Q: The site on this target, a response regulatory domain-containing protein from Winkia, sets aromatic and aliphatic side chains on helices beside polar, charged loops. How can a 72-residue minibinder cover the greasy parts without stranding the polar ones? These are the sequences.

Target: MASEQNPVELLVYSDDKETRETIITAVGHRPGKGLPPVRWHEVATPVAALEAVEEKVFPVAVLDGETAKTSGLVLAKTIADTIDEDHIPAFIFTIARPQDQWLANFSKAAACVPLPIDPKQMQEAVAEVLRQKQ

Starting binder: MITREKVDRIIELAGEYGPDDEIGRRMFEILVAYENGNLEEAEKLIEEFIEEMRKESERYGELADKIEEILQ

Modelled complex:
């Protein structure tokens, strides 16, 4: 079976472009052995994120917990409450504050990556979630 | 007047007291209301949470009093 390993499309949400680039670079083209290459759909606003998850299925969404307005945690809640269950990604949050960590645990986060982003930790979080979905 | 710093502090404090699923749900509702700009709703949810915590404290105090009476 000559699988071309079709790329999986992942979502990244942050209002800060450098944060999105940091996440994308940390994860890399292939996040781990036996996993497909990844492609990213970047969104900077909650409206764009909601539109994206309505139109496409993303196995993983990396959500920035430190956005200036709508945090990744609140965005994830909105997605979980309003989007068809088969379109809800597994959520990985970047977090800086202690209260975000315990709320993320409560919110069914697949993983949390503390700020500042350690590239190895971010890559492994994405890889582990993708392995669980195989 | 409610601010983001106060909301963050309330949620942090709730986390320090060992929150259960209901407290978690209440803290999420407060955060959602605040981030959506519904400041009056956020304040109302905070006041309702305080009221419910005070009622629960009174209920446990009553239980403790009744148990002490049994030990006499």
């Amino acid at each position: 079976m000559a699988s071309e390993q079709n790329p999986v499309e992942l979502l990244v949400y942050s209002d800060d472009k450098e944060t999105r680039e940091t996440i994308i670079t940390a994860v890399g083209h292939r996040p781990g052995k036996g996993l497909p290459p990844v492609r990213w759909h970047e969104v900077a606003t909650p409206v764009a994120a909601l539109e994206a998850v309505e139109e496409k299925v993303f196995p993983v969404a990396v959500l920035d917990g430190e956005t200036a307005k709508t945090s990744g945690l609140v965005l994830a809640k909105t997605i979980a409450d309003t989007i068809d269950e088969d379109h809800i990604p597994a959520f990985i949050f970047t977090i800086a504050r202690p209260q975000d960590q315990w709320l993320a645990n409560f919110s069914k986060a697949a993983a949390c990556v503390p700020l500042p982003i350690d590239p190895k930790q971010m890559q492994e979080a994405v890889a582990e979630v993708l392995r669980q979905k195989q | 007047m409610i601010t983001r710093e106060k909301v963050d502090r309330i949620i942090e404090l709730a986390g320090e007291y060992g929150p259960d699923d209901e407290i978690g749900r209440r803290m999420f509702e407060i955060l959602v209301a605040y981030e959506n700009g519904n400041l009056e709703e956020a304040e109302k949810l905070i006041e309702e949470f305080i009221e419910e915590m005070r009622k629960e404290s009174e209920r446990y105090g009553e239980l403790a009093d009744k148990i002490e009476e049994i030990l006499q």

A: Each trial compares a variant with the template, the best design so far. All structures and binding outcomes here come from computation, and none is a measurement.

Q: Trial 1 is D20N, in a binder loop. The starting design has no reliable placement on the target, so Asp20 has no known partners. Is predicted binding increased, decreased or unchanged?

A: Essentially unchanged. Removing this charge leaves the placement just as uncertain, and the template stays.

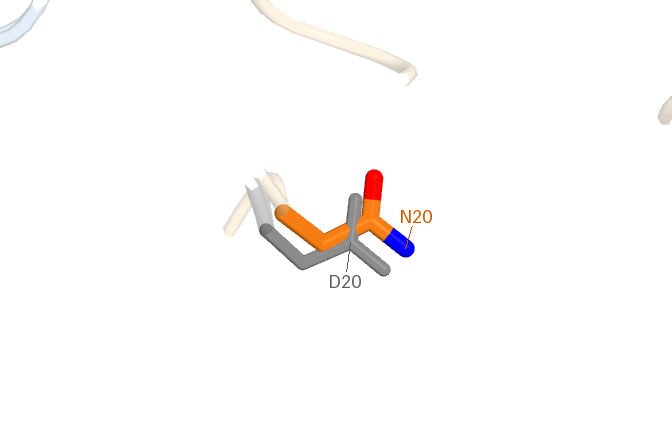
D20N, with no target residue near enough to draw; close-ups show old side chains in gray, new ones in orange and target residues in blue. Throughout, dashed lines are the polar contacts of just the one model drawn; the discussion ignores those that don't recur across predictions.

Q: Trial 2 makes D21F and E35N in the binder's second helix, where neither old residue has assignable contacts. Does predicted binding survive intact?

A: No, it weakens, and the pair is dropped. With neither design convincingly docked, contacts cannot explain why.

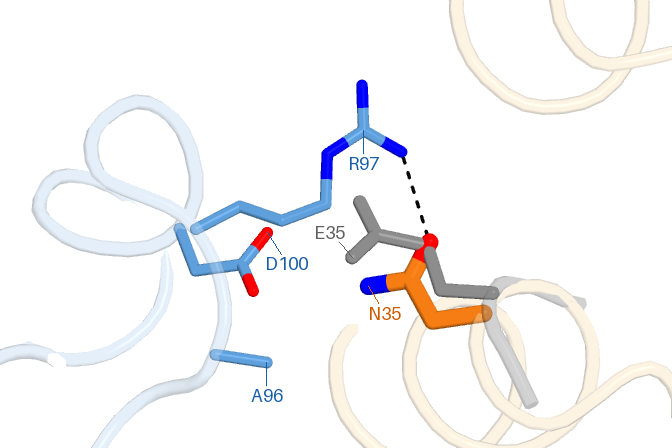
E35N near target Ala96, Arg97 and Asp100, with the old binder laid onto the new pose.

Q: Trial 3 is S57G, at a binder loop serine whose contacts are likewise unknown. Does it push affinity up or down?

A: Up, by prediction, and it enters the template. The binder now has a credible pose, though Gly57 makes no lasting target contact. Glycine allows backbone angles that serine disfavors, so it may help the loop turn and settle the helices.

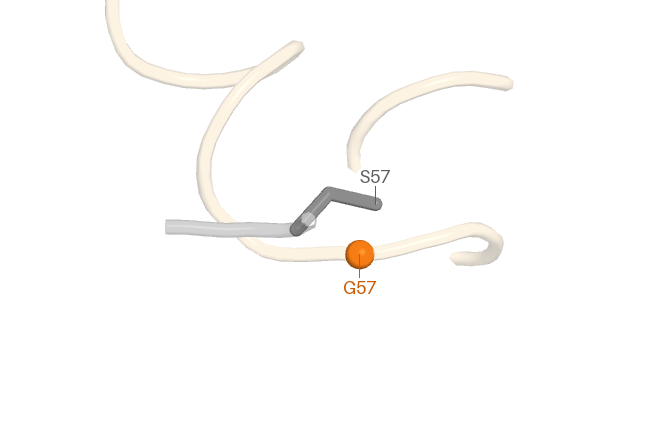
S57G, with no target residue close enough to show.

Q: Trial 4 pairs G15S and L31A. Binder Gly15, in the first helix, grazes target Trp102, while Leu31, in the second, rests on target Val74. Does the pair hurt or help?

A: Neither, in the model, so the template stands. Ser15 lies against Trp102, Ala31 only brushes Val74, and binder Val32 picks up target Lys77. Gains and losses may cancel.

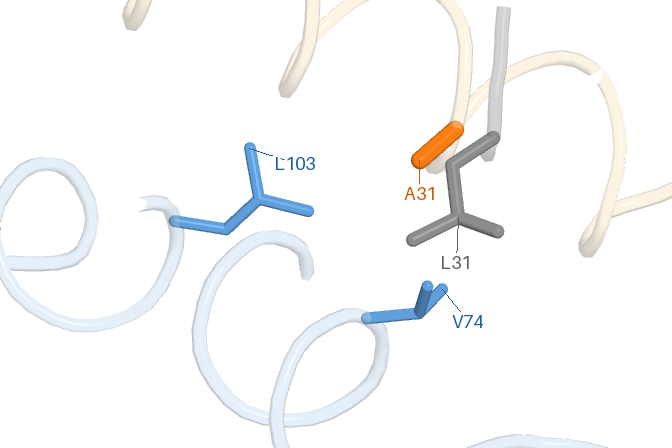
L31A beside target Val74 and Leu103.

Q: Trial 5 is E35Y. Binder Glu35 hydrogen-bonds to target Ser71, including its backbone, and leans on Val74. Keep, cut or indifferent?

A: Cut; predicted binding worsens, and the pose becomes unreliable. A carboxylate suits a loop offering backbone and hydroxyl donors, and a bulky neutral ring probably cannot reproduce that fit.

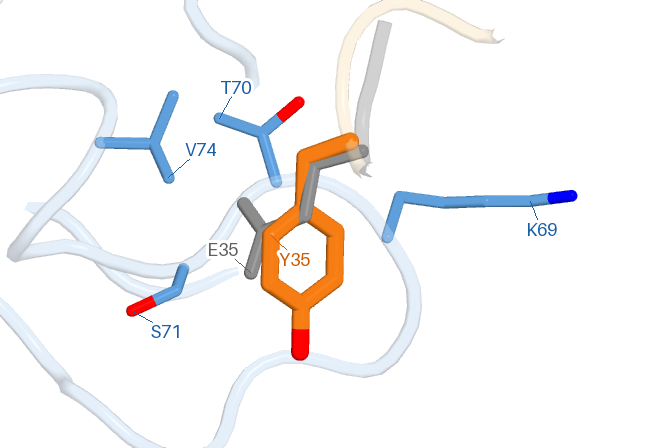
E35Y beside target Lys69, Thr70, Ser71 and Val74.

Q: Trial 6 is F28M, in the binder's second helix. Phe28 sits against target Leu73, Lys77, Leu103 and Phe106. What does this edit do to binding?

A: It strengthens predicted binding and joins the template. Met28 holds on only to Lys77, but binder Ile11 gains a backbone hydrogen bond to target Trp102. A flexible chain may let the binder seat better than a rigid ring does, even while touching less itself.

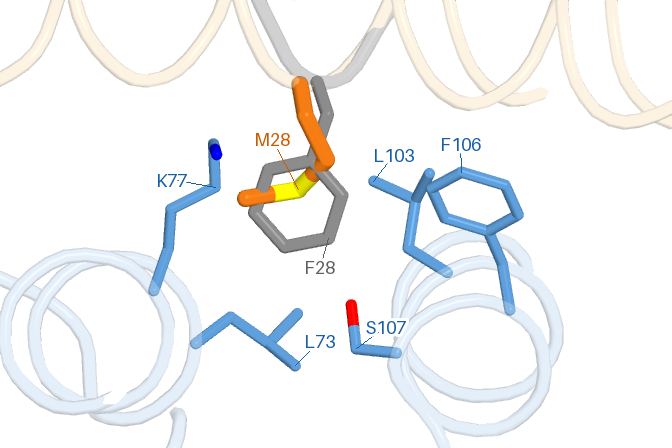
F28M among target Leu73, Lys77, Leu103, Phe106 and Ser107.

Q: Trial 7 tries D20N on this template, where binder Asp20 has no consistent target partner. Would you class binding as increased, decreased or unchanged?

A: About unchanged in the prediction, so it is set aside. Asn20 just skims target Phe106, apparently too lightly to matter.

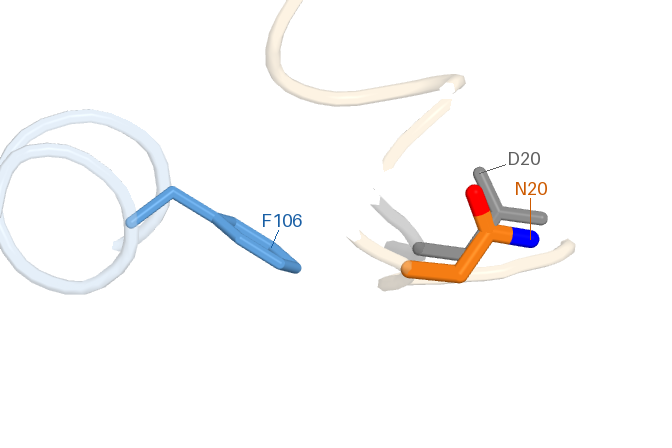
D20N near target Phe106.

Q: Trial 8 combines V32K and E35R. Binder Val32 and Glu35 both lie against target Val74, and Glu35 also nestles against and hydrogen-bonds to Ser71. Does binding come through intact?

A: No, predicted binding weakens sharply, no dependable pose remains, and both edits are discarded. Lysine brings charge to a hydrophobic contact, while arginine replaces a hydrogen-bond acceptor with a donor near target Lys69. Either could be responsible.

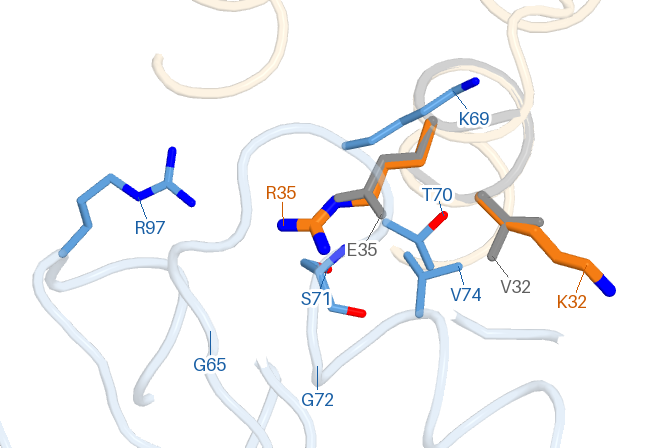
E35R and V32K laid onto the earlier pose, near target Lys69, Ser71, Val74 and Arg97.

Q: Trial 9 is E35D, shortening the binder glutamate that meets target Ser71 and Val74. In your opinion, does affinity go up or down?

A: Down, as modelled, so Glu35 stays. Asp35 still touches Val74 but loses the hydrogen bonds to Ser71. The charge is the same, which suggests that reach matters here.

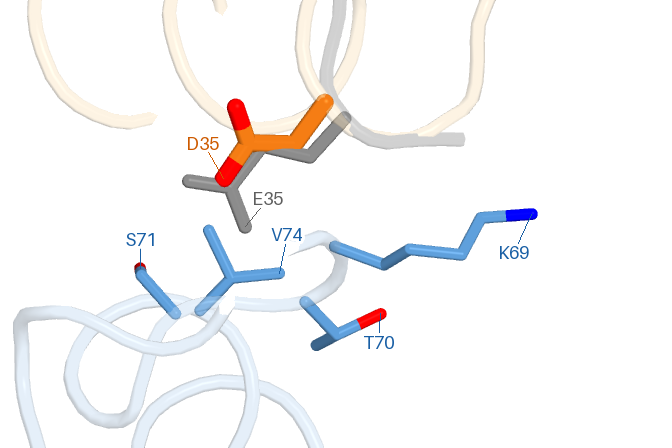
E35D beside target Lys69, Thr70, Ser71 and Val74.

Q: Trial 10 joins D20N with G24A. Binder Asp20 has no regular contact, and Gly24, in the second helix, only just reaches target Trp102, Leu103 and Phe106. Say whether this hurts or helps.

A: It helps predicted binding, and both edits are carried forward. Ala24 fits against Trp102 and Phe106, while Asn20 brushes Phe106. Binder Pro19 also gains Phe106, and Met27 gains Leu103. Since D20N alone did little on the same template, alanine is the likelier cause: its methyl can fill a gap beside the rings and steady the helix.

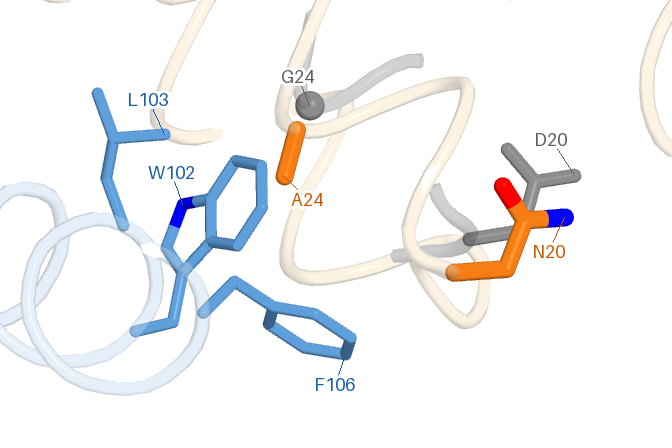
G24A and D20N with target Trp102, Leu103 and Phe106.

Q: Trial 11 brings E12L and E56K. Binder Glu12, in the first helix, lies on target Gln99; Glu56, in the third, has no stable contact. What is your call: keep, cut or indifferent?

A: Keep both; computed binding improves. Leu12 covers Pro98 as well as Gln99, and Lys56 stays clear of the target. Binder Met28 gains Val74, while Met27 loses Leu103. Leucine plausibly suits the nonpolar proline ring, but neither edit is tested alone.

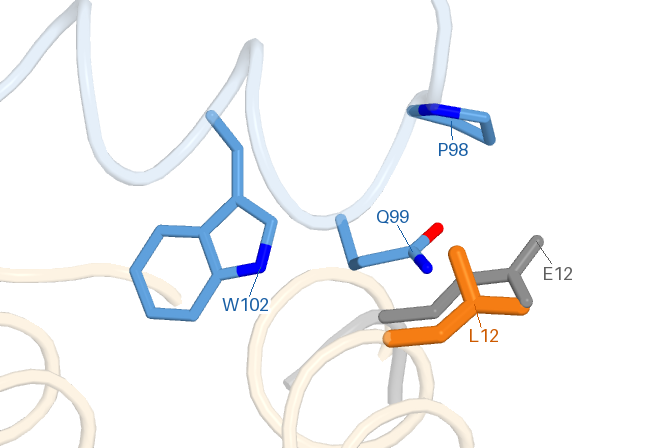
E12L beside target Pro98, Gln99 and Trp102.

Q: Trial 12 is M27A with G61A. Binder Met27 rests on target Trp102, and Gly61, in the fourth helix, has no lasting contact. What happens to binding?

A: Nothing notable; the prediction holds steady and so does the template. Ala27 still meets Trp102, and Ala61 finds no partner. Binder Ala14 gains Trp102 while Asp21 loses Phe106, perhaps an even trade.

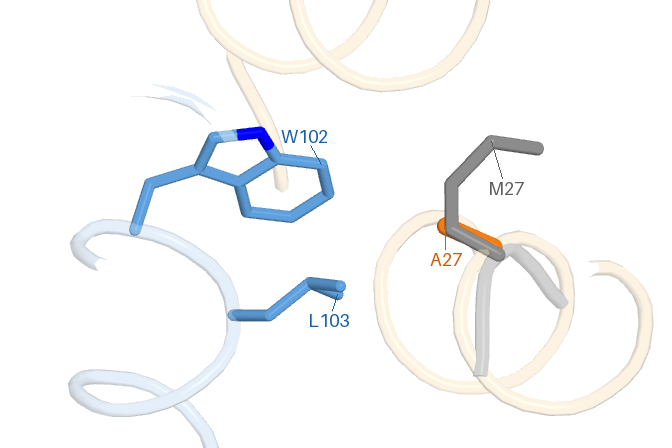
M27A beside target Trp102 and Leu103.

Q: Trial 13 makes N20Y and E35Q. Binder Asn20 grazes target Phe106, and Glu35 has its contacts with Ser71 and Val74. Is binding increased, decreased or unchanged?

A: Greatly decreased in the model, and the pair is rejected. Yet Tyr20 lies against Trp102 and Phe106, and Gln35 keeps the Ser71 hydrogen bonds and the Val74 contact, so contacts explain little. A neutral amide may bond more weakly than a carboxylate, or tyrosine may strain the loop.

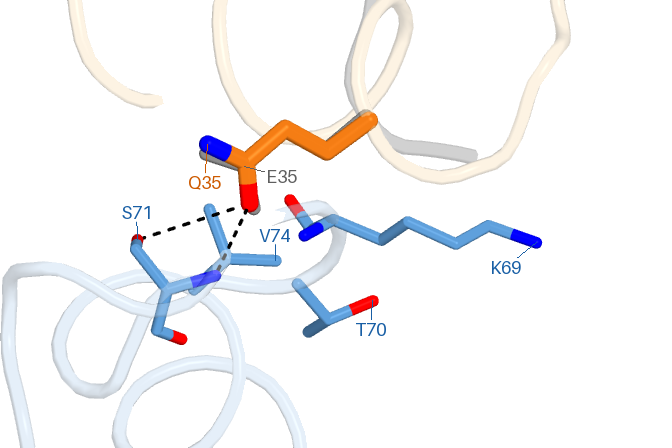
E35Q beside target Lys69, Thr70, Ser71 and Val74.

Q: Trial 14 pairs E29D and L39Y, in the binder's second and third helices. Neither old residue steadily touches the target. Does binding survive intact?

A: Yes, it is predicted to stay about level, and the template is unchanged. Asp29 faintly touches target Lys77 and Tyr39 engages nothing, so both seem peripheral.

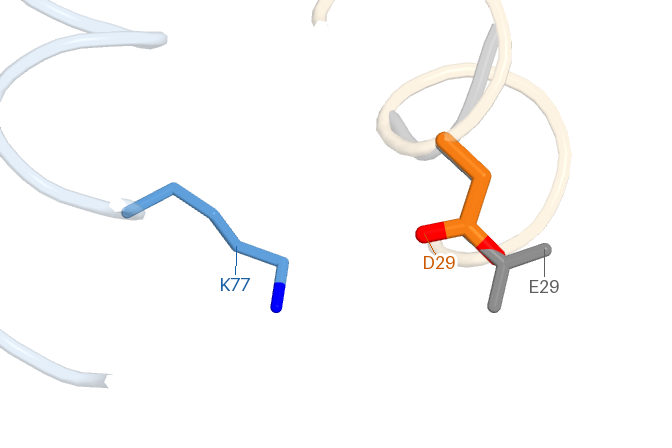
E29D near target Lys77.

Q: Trial 15 is M27A alone, trimming the binder methionine that sits on target Trp102. Does that move affinity up or down?

A: Neither direction, the prediction suggests, so Met27 remains. Ala27 keeps the Trp102 contact and binder Ala14 again gains one. The long side chain appears dispensable.

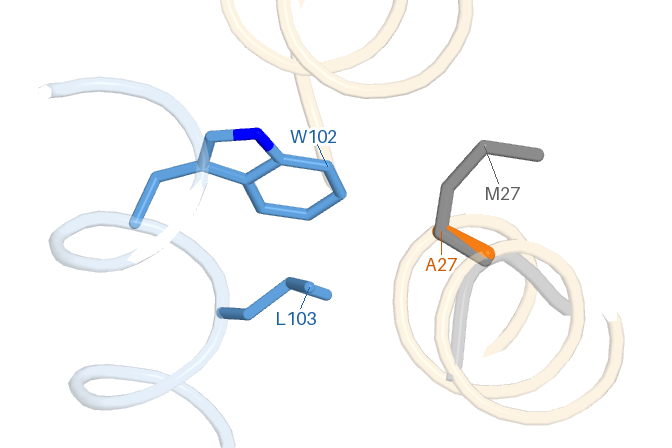
M27A with target Trp102 and Leu103.

Q: Trial 16 makes K6Q, E29D, Y34F and E52H across the binder's first three helices. None of the old residues has a steady target contact. Does the set hurt or help?

A: It helps, by computation, and all four enter the template. The new residues make no steady contacts either, so the interface offers no explanation. The binder's fold or surface charge may be involved, but no single edit can take credit.

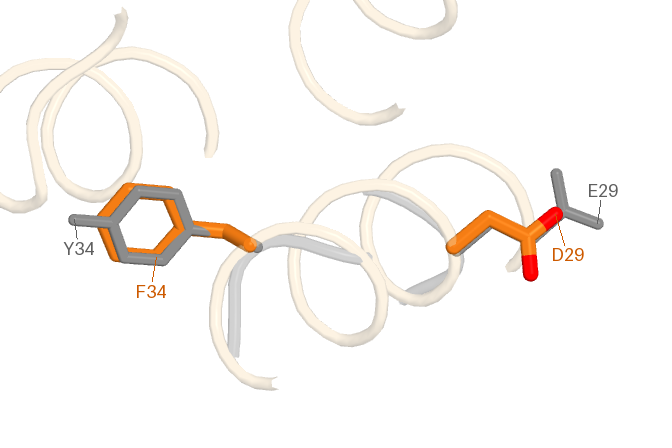
E29D and Y34F, with no target residue near enough to draw.

Q: Trial 17 combines L12E, M27L, E35R and N38D. Binder Leu12 covers target Pro98 and Gln99, Met27 meets Trp102, Glu35 engages Ser71 and Val74, and loop residue Asn38 has no regular partner. Keep, cut or indifferent?

A: Cut; predicted binding worsens greatly and the placement becomes uncertain. Arg35 is a suspect, since it also features in trial 8, but giving up Leu12 or making the other edits could contribute.

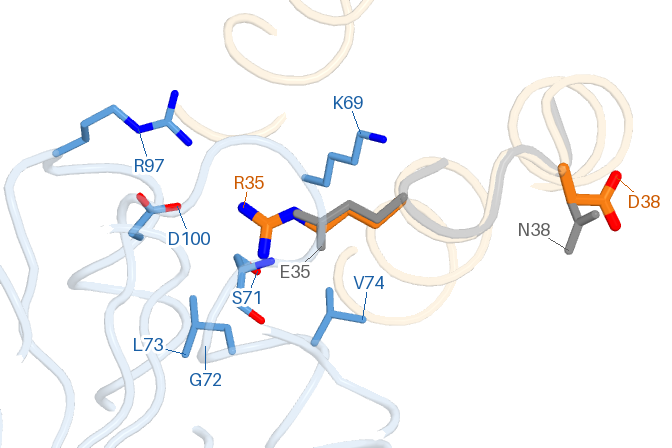
E35R and N38D laid onto the earlier pose, near target Lys69, Ser71, Val74 and Arg97.

Q: Which design is best overall?

A: The one from trial 16, with a confidently modelled interface and far better predicted binding than the start. It carries K6Q, E12L, D20N, G24A, F28M, E29D, Y34F, E52H, E56K and S57G.

Final binder: MITREQVDRIILLAGEYGPNDEIARRMMDILVAFENGNLEEAEKLIEEFIEHMRKKGERYGELADKIEEILQ

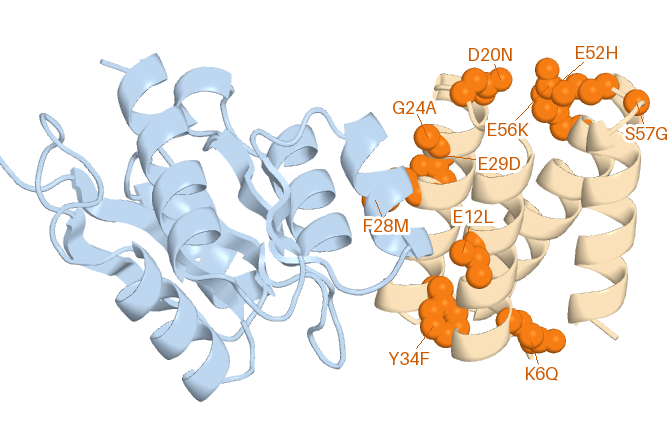
The whole final complex, with the target pale blue, the binder pale orange and side chains that differ from the start as orange spheres.

Q: So what does this target want from a binder?

A: The predictions favor a close nonpolar fit with a polar anchor at its edge. Around target Trp102 and Phe106, binder Pro19 and a small Ala24 lie against the rings, supported by Asp21 on Phe106 and by position 27 on Trp102, where methionine or alanine serves. Ile11 covers target Gln99, Trp102 and Leu103 and makes a backbone hydrogen bond to Trp102, while Leu12 covers Pro98 and Gln99.

At binder position 28, flexible methionine is favored over phenylalanine, and in the final model it spans target Leu73, Val74, Lys77 and Leu103. The aliphatic Leu31 and Val32 sit on Val74. Away from the interface, glycine is favored over serine at position 57.

The clearest preference is glutamate at binder position 35, long enough to hydrogen-bond to target Ser71. Aspartate and tyrosine each lower predicted binding, and every combination containing asparagine, glutamine or arginine there also fares worse. Binder Asp8 adds a salt bridge to target Arg97, though nearby binder Arg4 brings a like charge; neither position is tested.

The predictions argue against replacing Glu35, urge caution with charge against Val74, and give no reason to assume that a larger side chain or an extra contact means tighter binding.